# Fitting a minibinder to a VRR-NUC domain-containing protein

This site on a VRR-NUC domain-containing protein posed a mixed chemical problem. Methionine, leucine and aromatic side chains offered greasy surface to cover, but they lay among positive charges and backbone groups that need water or a polar partner. A 93-residue minibinder faced them with its β-strands.

Target sequence: MNEKMVMSEHEIQKQIMRALSLNRCTVYRANVGKIFTQDGRMFDTGLPVGFPDLVGYRWSDNKIFFVEVKTKTGQLSPKQIIFHQHLMETNTIHGVARSTNDALKIVKGGLVGYGYPV

Starting binder: MVKVDKELLKEKVREIVKELKEKGYVLPYVEEGEVYYYSGEVSEDMEIYAEDDVAVVEAVVRAENGSRFLDMFVFRKTDGEWKIVNIETLEKV

Predicted complex (target, then binder):
């Protein structure tokens, strides 16, 4: 029985960042949580737990977008769902992308809440 | 198909990475317990993707501690000139 190649979440994220950048967007990886510097100090990034993996804007209209990256089977955490609910309140472009095609649909289509549970 | 001068873009990346080192910039990549400073070194091999007036150059950069990263350099062609508009780190390699 042949085992499928499973693309890691990180590989999917890399492909999404390339695709979005080629499609007239600026995109950044979001670093969430506490980080210890080389001198032993704790640094808090200031972003809340549940903040999506990617944030950026479209060059065409400067609208902000958020993209949560998951593998095919990856599950959303409760705090990711809470963050999504806040974005629904403001009609902010965001969604869950499990492929570059998902990410392009969300961002170029201006989708709000794509891929989250109803 | 977009026509792009690959050698020009590669040279621009080399100049950018040198400038990042000279200015003491950190890579836009944070791993628990570590931040990384540009060393000024970048791979000779680079992958270039282009669509219309946008180009993405992917190159391996070296941090001052010896770690290596795949960076993405995004350019937009404006008034006939490729201008850098974003730099991101895709992964540690």
């Amino acid at each position: 029985m042949n085992e499928k190649m499973v693309m890691s979440e990180h590989e999917i994220q890399k492909q999404i960042m390339r695709a979005l950048s080629l499609n007239r967007c600026t995109v950044y990886r979001a670093n969430v949580g506490k980080i210890f510097t080389q001198d032993g100090r704790m640094f808090d990034t200031g972003l809340p737990v549940g903040f999506p993996d990617l944030v950026g804007y479209r060059w065409s209209d400067n609208k902000i977008f958020f993209v949560e990256v998951k593998t095919k089977t990856g599950q959303l955490s409760p705090k990711q769902i809470i963050f999504h609910q806040h974005l629904m309140e403001t009609n902010t472009i965001h969604g869950v992308a499990r492929s570059t095609n998902d990410a392009l649909k969300i961002v170029k289509g201006g989708l709000v809440g794509y891929g989250y549970p109803v | 198909m977009v026509k792009v001068d690959k050698e020009l873009l590669k040279e621009k990346v080399r100049e950018i990475v040198k400038e990042l080192k000279e200015k003491g910039y950190v890579l836009p990549y944070v791993e628990e317990g570590e931040v990384y400073y540009y060393s000024g070194e970048v791979s000779e091999d680079m992958e270039i993707y282009a669509e219309d007036d946008v180009a993405v150059v992917e190159a391996v950069v070296r941090a001052e501690n010896g770690s290596r990263f795949l960076d993405m350099f995004v350019f937009r062609k404006t008034d006939g000139e490729w201008k850098i508009v974003n730099i991101e780190t895709l992964e540690k390699v």

Every structure and outcome here was computed, not measured in a laboratory. Each design carried one or two swaps in the parent, the best binder so far, and only a predicted improvement was carried forward.

## Glu51Asp and Val56Ala

Binder Glu51, on strand 4, rested against target Leu22, while Val56, on strand 5, covered target Ser21 and Leu22. In this binder, the swaps reduced predicted binding. Asp51 only grazed the leucine and Ala56 lost the serine, suggesting that shorter side chains covered the target helix less well.

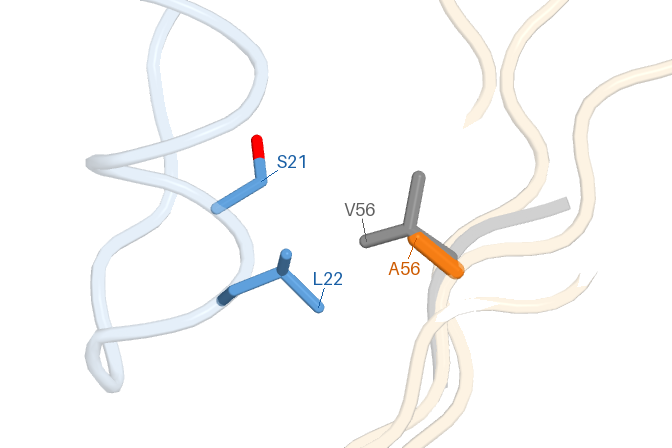
Val56Ala near target Ser21 and Leu22, with the old side chain gray, the new one orange and target residues blue. Here and below, any dashes link polar atoms that lie close in one sampled model; the text follows the consensus of the predictions, so the two can differ.

## Arg76Val and Asn86Trp

Binder Arg76, on strand 6, touched target Trp59 near the like charge of Arg24. On strand 7, Asn86 hydrogen-bonded to the backbone of target Val27. With both swaps, predicted binding came out far weaker than for the parent. Val76 still met the target's tryptophan, but Trp86 lay across target Thr26, Val27 and Tyr28 without that bond. Added bulk may have been a poor substitute for a polar link.

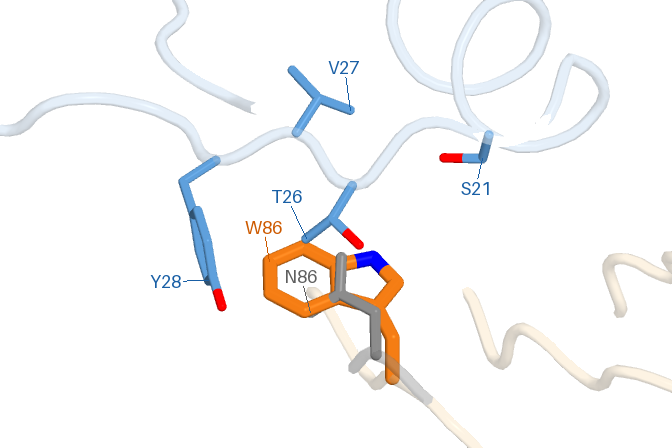
Asn86Trp beside target Ser21, Thr26, Val27 and Tyr28.

## Asn86Glu

This design changed only Asn86, the partner of target Val27's backbone. Assessed against the target, it showed a large loss in predicted affinity. Glu86 touched target Tyr28, but the hydrogen bond vanished. Asparagine can donate a hydrogen bond and charged glutamate cannot, so a precisely placed donor probably mattered.

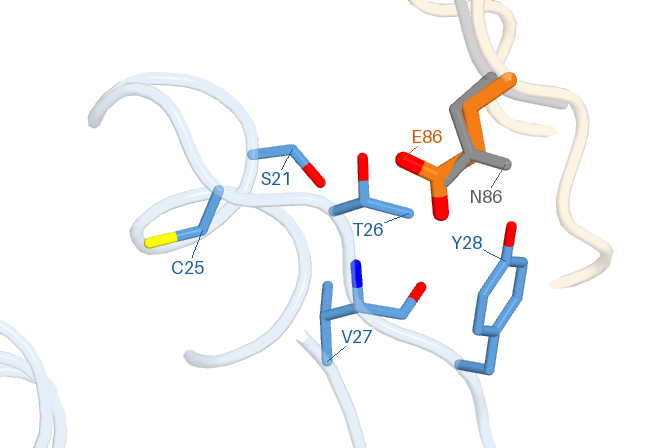
Asn86Glu with target Thr26, Val27 and Tyr28.

## Gly33Val and Val56Met

Gly33, in a binder loop, brushed target Ile35 through Gln38, and binder Val56 sat on target Ser21 and Leu22. When it came to this pair, modelled binding got far worse. The binder could not be placed reliably, leaving no contacts to distinguish the swaps.

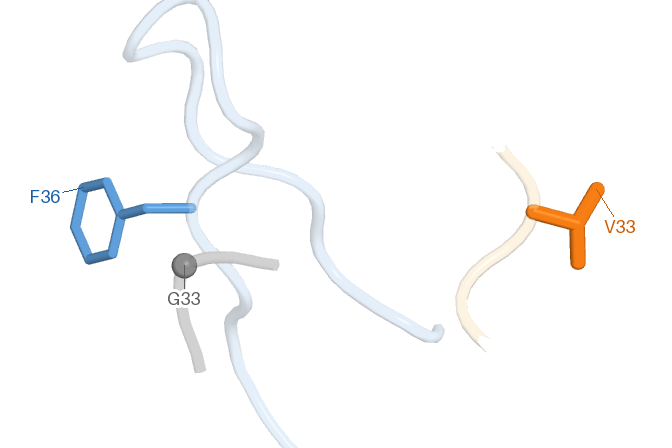
Gly33Val near target Phe36, with the variant laid onto the parent's pose.

## Tyr29Leu and Glu88Leu

Binder Tyr29, on strand 1, leaned on target Arg29. On strand 7, Glu88 touched target Met17 and Tyr28 and hydrogen-bonded to Arg29's backbone. Given both leucines, the binder was expected to bind about as before. Leu29 had no steady contact, while Leu88 kept the packing without the bond. New contacts, including a hydrogen bond from binder Asn86 to target Tyr28, may have compensated.

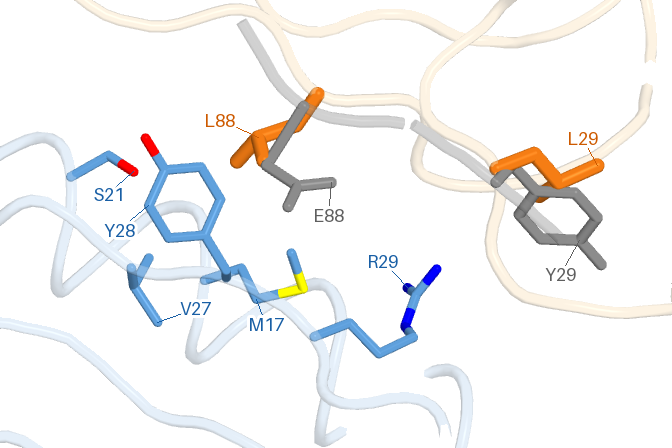
Glu88Leu and Tyr29Leu with target Met17, Tyr28 and Arg29.

## Gly33Val

The loop glycine that skimmed target Ile35 through Gln38 was now replaced alone. The swap sharply reduced predicted binding. Again no dependable pose emerged, so this change sufficed without Val56Met. Glycine allows backbone angles that branched valine resists, and the loop may have needed them.

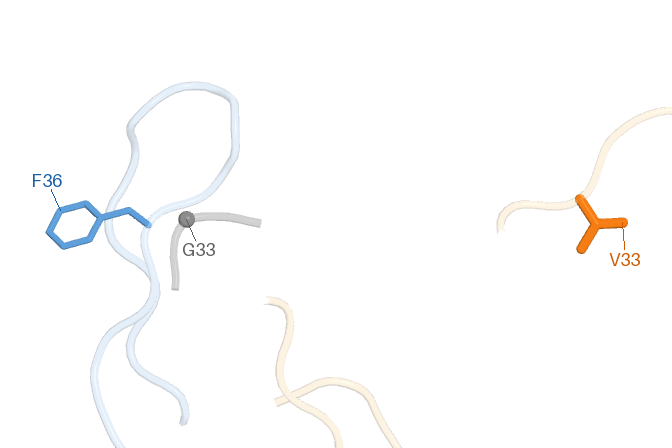
Gly33Val superimposed on the parent's pose beside target Phe36.

## Ala55Val and Arg76Lys

Binder Ala55, on strand 5, had no steady target contact, and Arg76 lay against target Trp59 near Arg24. With these swaps, predicted binding came out stronger, and the design became the parent. The contacts did not explain why: Val55 still had no steady partner, and Lys76 kept both the packing and the nearby like charge.

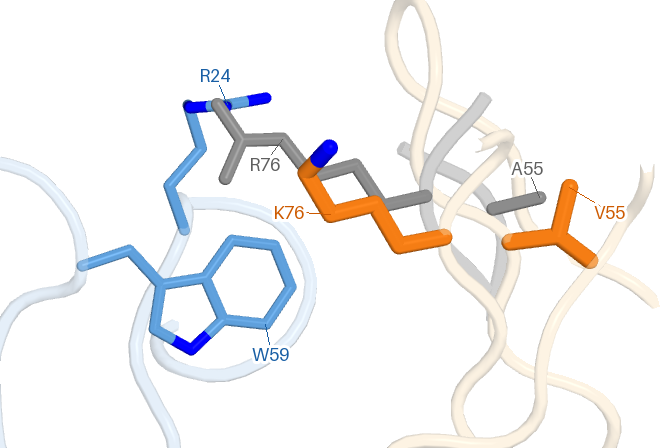
Arg76Lys and Ala55Val with target Arg24 and Trp59.

## Gly33Ser and Glu88Phe

In the new parent, Gly33 grazed target Phe36, while Glu88 met target Met17, Tyr28 and the Arg29 backbone. This variant showed a loss in computed affinity. Ser33 kept its light touch, but Phe88 retained only target Met17, and binder Tyr29 left target Arg29. Either those losses or a less flexible loop could have been responsible.

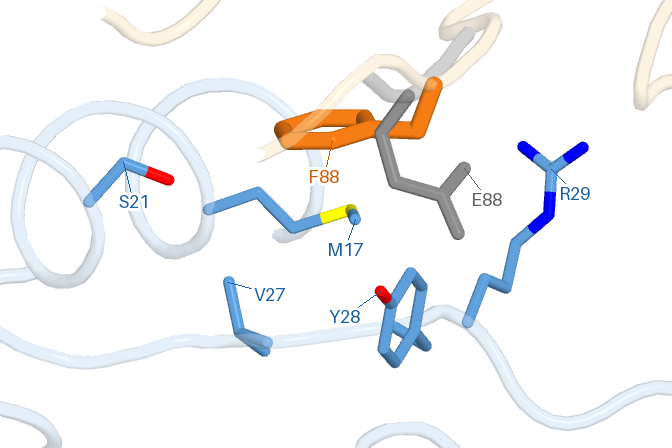
Glu88Phe among target Met17, Tyr28 and Arg29.

## Glu51Leu

Binder Glu51 lay against target Leu22. As for leucine here, predicted binding stayed about where it was. Leu51 kept that contact, suggesting the charge was dispensable. Elsewhere, binder Val54 reached target Leu22, perhaps offsetting the loss of binder Asn86's bond to target Val27.

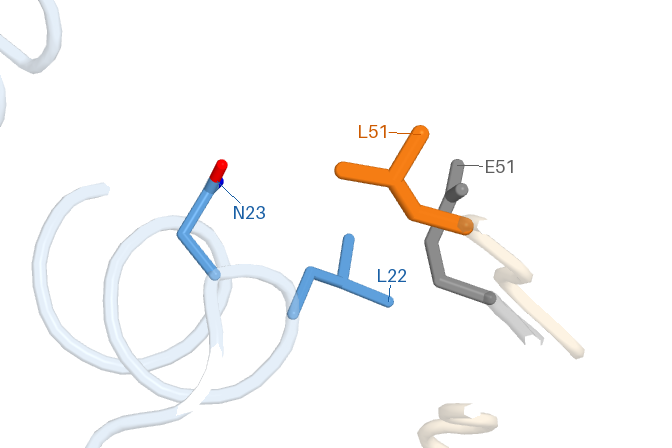
Glu51Leu beside target Leu22 and Asn23.

## Val74Asn

Binder Val74, on strand 6, sat against target Ser21. Given asparagine there, the binder was expected to bind far worse. Asn74 hydrogen-bonded to the serine, but the pose shifted, separating binder Met72 from target Ser21 and binder Val85 from target Trp59. The new bond apparently could not repay the disturbed packing.

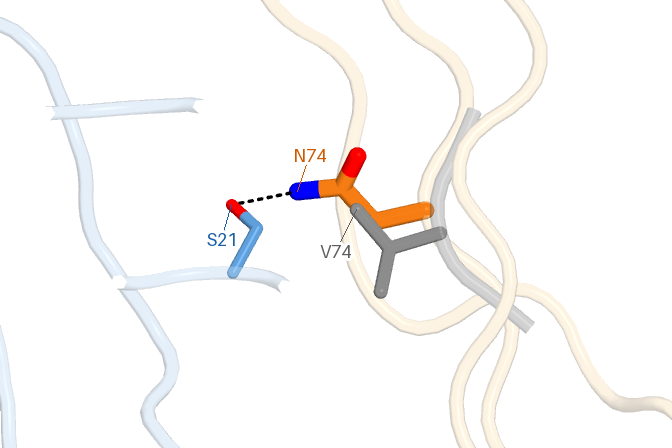
Val74Asn next to target Ser21.

## Glu51Lys

This swap reversed the charge of the binder side chain resting on target Leu22. It left predicted binding essentially unaltered. Lys51 kept the packing and hydrogen-bonded to target Asn23, but approached target Lys108, whose repulsion may have cancelled any benefit.

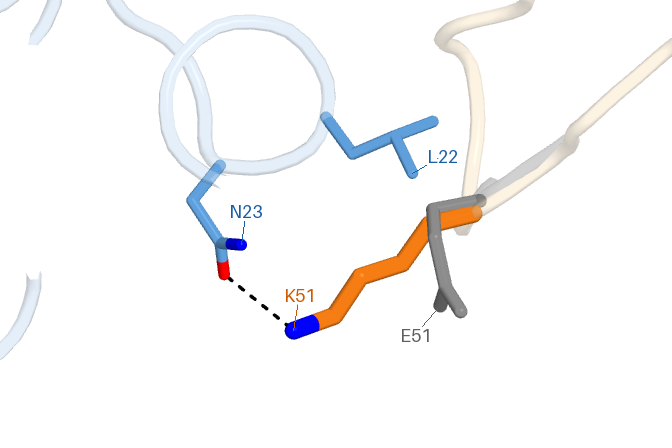
Glu51Lys beside target Leu22 and Asn23.

## Glu51Tyr and Leu90Glu

Binder Glu51 touched target Leu22, and Leu90, on strand 7, nestled against target Lys14 and Met17. With both swaps, modelled binding came out far weaker than for the parent. No trustworthy pose remained. Since position 51 had tolerated other residues, placing a charge against methionine was the likelier cause, though neither swap was tested alone.

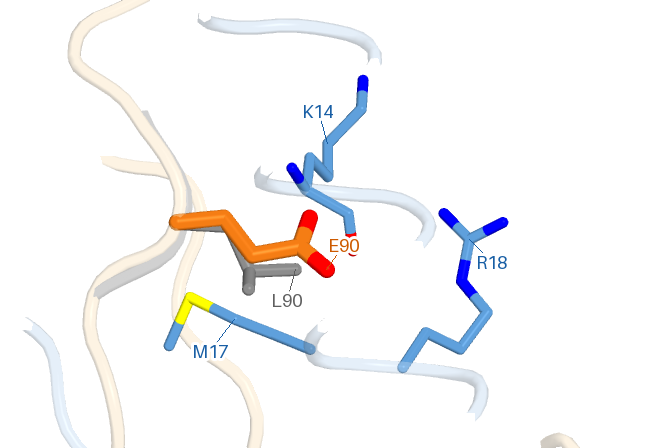
Leu90Glu laid onto the parent's pose near target Lys14, Met17 and Arg18.

## Glu34Asp and Val85Phe

Binder Glu34, on strand 2, only brushed target Phe36, while Val85, on strand 7, met target Trp59. The variant lost predicted affinity. Asp34 had no lasting contact. Phe85 still touched the tryptophan, but neighboring Asn86 lost its bond to target Val27, and packing on target Met17 and Ser21 thinned. The larger ring may have nudged the sheet away.

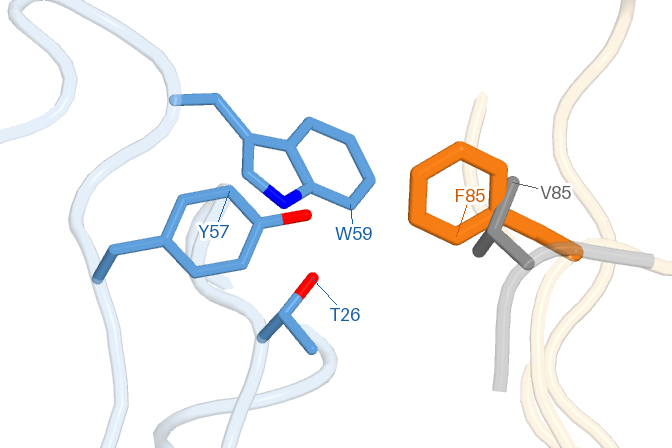
Val85Phe with target Thr26, Tyr57 and Trp59.

## Met72Ile

Binder Met72, on strand 6, spanned target Met17 and Ser21. When it came to isoleucine, predicted binding got worse. Ile72 scarcely reached the serine, and binder Val74 lost it too. Both residues are hydrophobic, so methionine's reach and flexibility probably made the difference.

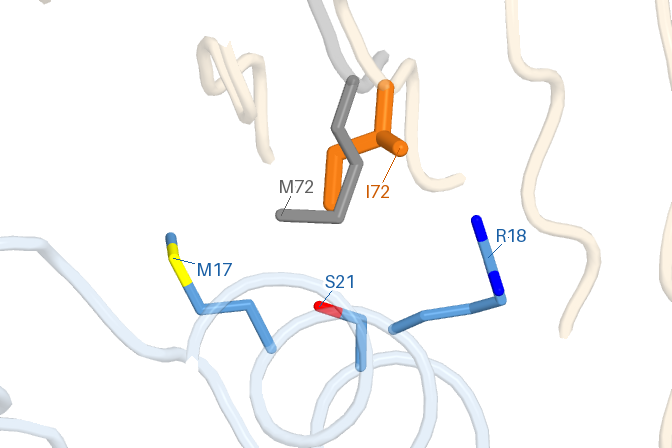
Met72Ile facing target Met17, Arg18 and Ser21.

## Glu51Gln

Binder Glu51, against target Leu22, became its neutral amide. Given this swap, the binder was expected to bind much the same. Gln51 kept the packing and added a hydrogen bond to target Asn23, which may simply have replaced one to water.

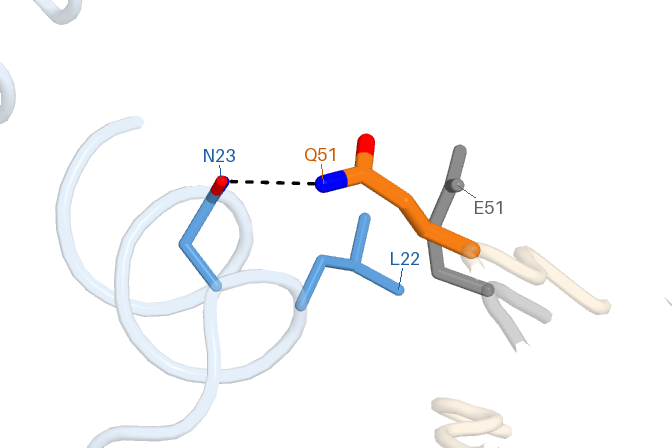
Glu51Gln beside target Leu22 and Asn23.

## Thr89Gln

Binder Thr89, on strand 7, used its backbone to hydrogen-bond to target Arg29. The swap did not appreciably alter predicted binding. Gln89 made the same bond, which presumably depended little on the side chain.

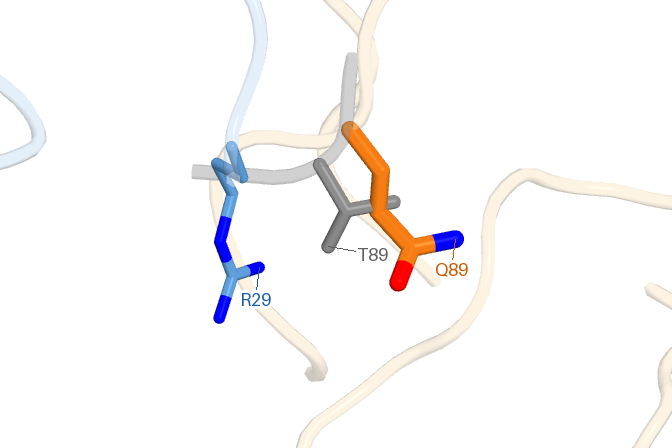
Thr89Gln near target Arg29.

## Tyr37Phe

Binder Tyr37, on strand 2, pressed against target Gln38. With its hydroxyl removed, predicted binding came out stronger, and this design became the parent. Phe37 only skimmed target Thr37, but binder Tyr36 now met target Gln38. Hydrogen bonds formed from binder Val30's backbone to target Arg29 and from binder Tyr49 to target Arg18, although binder Glu88 lost its own. The benefit was probably indirect, through a resettling of the interface.

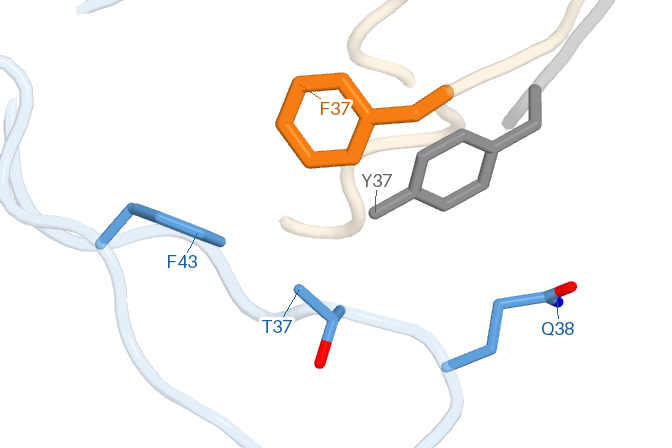
Tyr37Phe with target Thr37, Gln38 and Phe43.

## Glu34Asp and Phe37Glu

In this parent, Glu34 touched and hydrogen-bonded to target Gln38, while Phe37 grazed target Thr37. The variant showed a loss in predicted affinity. Neither new residue held a steady contact, and binder Val35 lost its packing on target Ile35 and its backbone pairing with target Phe36. The bond to target Arg29 reverted from binder Val30 to Glu88. Together, the swaps seemed to loosen strand 2.

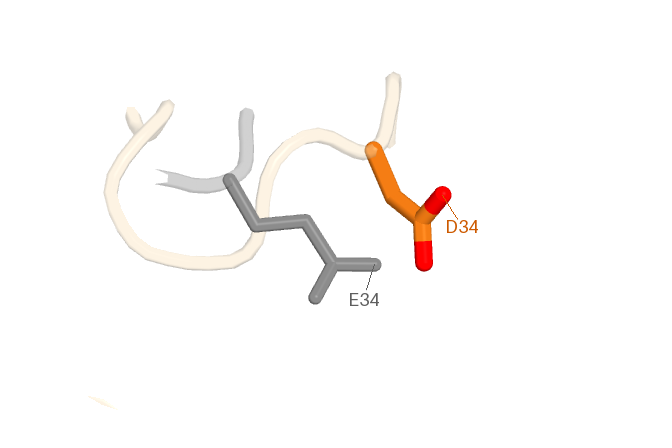
Glu34Asp, with the parent laid onto the new pose and no target residue close enough to draw.

## The resulting binder

The best design carried Tyr37Phe, Ala55Val and Arg76Lys. It had a confidently modelled interface and was predicted to bind far better than the starting binder.

Final sequence: MVKVDKELLKEKVREIVKELKEKGYVLPYVEEGEVYFYSGEVSEDMEIYAEDDVVVVEAVVRAENGSRFLDMFVFKKTDGEWKIVNIETLEKV

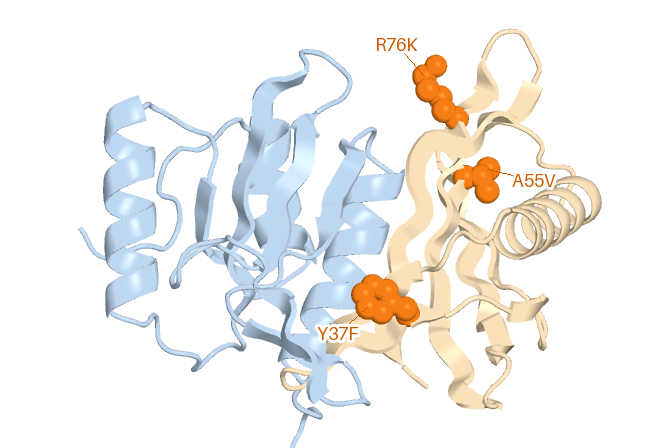
The whole final complex, with the target pale blue, the binder pale orange and side chains changed from the start as orange spheres.

## What this target wants from a binder

The predictions favored closely fitted hydrophobic side chains against the target helix: flexible Met72, compact Val74 and, judging from paired swaps, Val56 and Leu90. Binder Val85 and Lys76 covered target Trp59. Salt bridges from binder Asp53 and Glu58 to target Arg24 and Arg18, respectively, were present but untested.

Along the target's strands, the predictions favored binder Asn86 as a partner for Val27's backbone, glycine at binder position 33, and phenylalanine over tyrosine at 37. In the best design, the backbones of binder Gly33 and Val35 paired with target Phe36, and binder Glu34 reached target Gln38.

Binder position 51 accepted leucine, lysine or glutamine, and position 89 accepted glutamine, all without predicted gain. The clearest choices to avoid were valine at 33, isoleucine at 72, asparagine at 74 and glutamate at 86. Less certainly, paired swaps argued against acids at 37 or 90, shortening at 34 or 56, and large rings at 85, 86 or 88.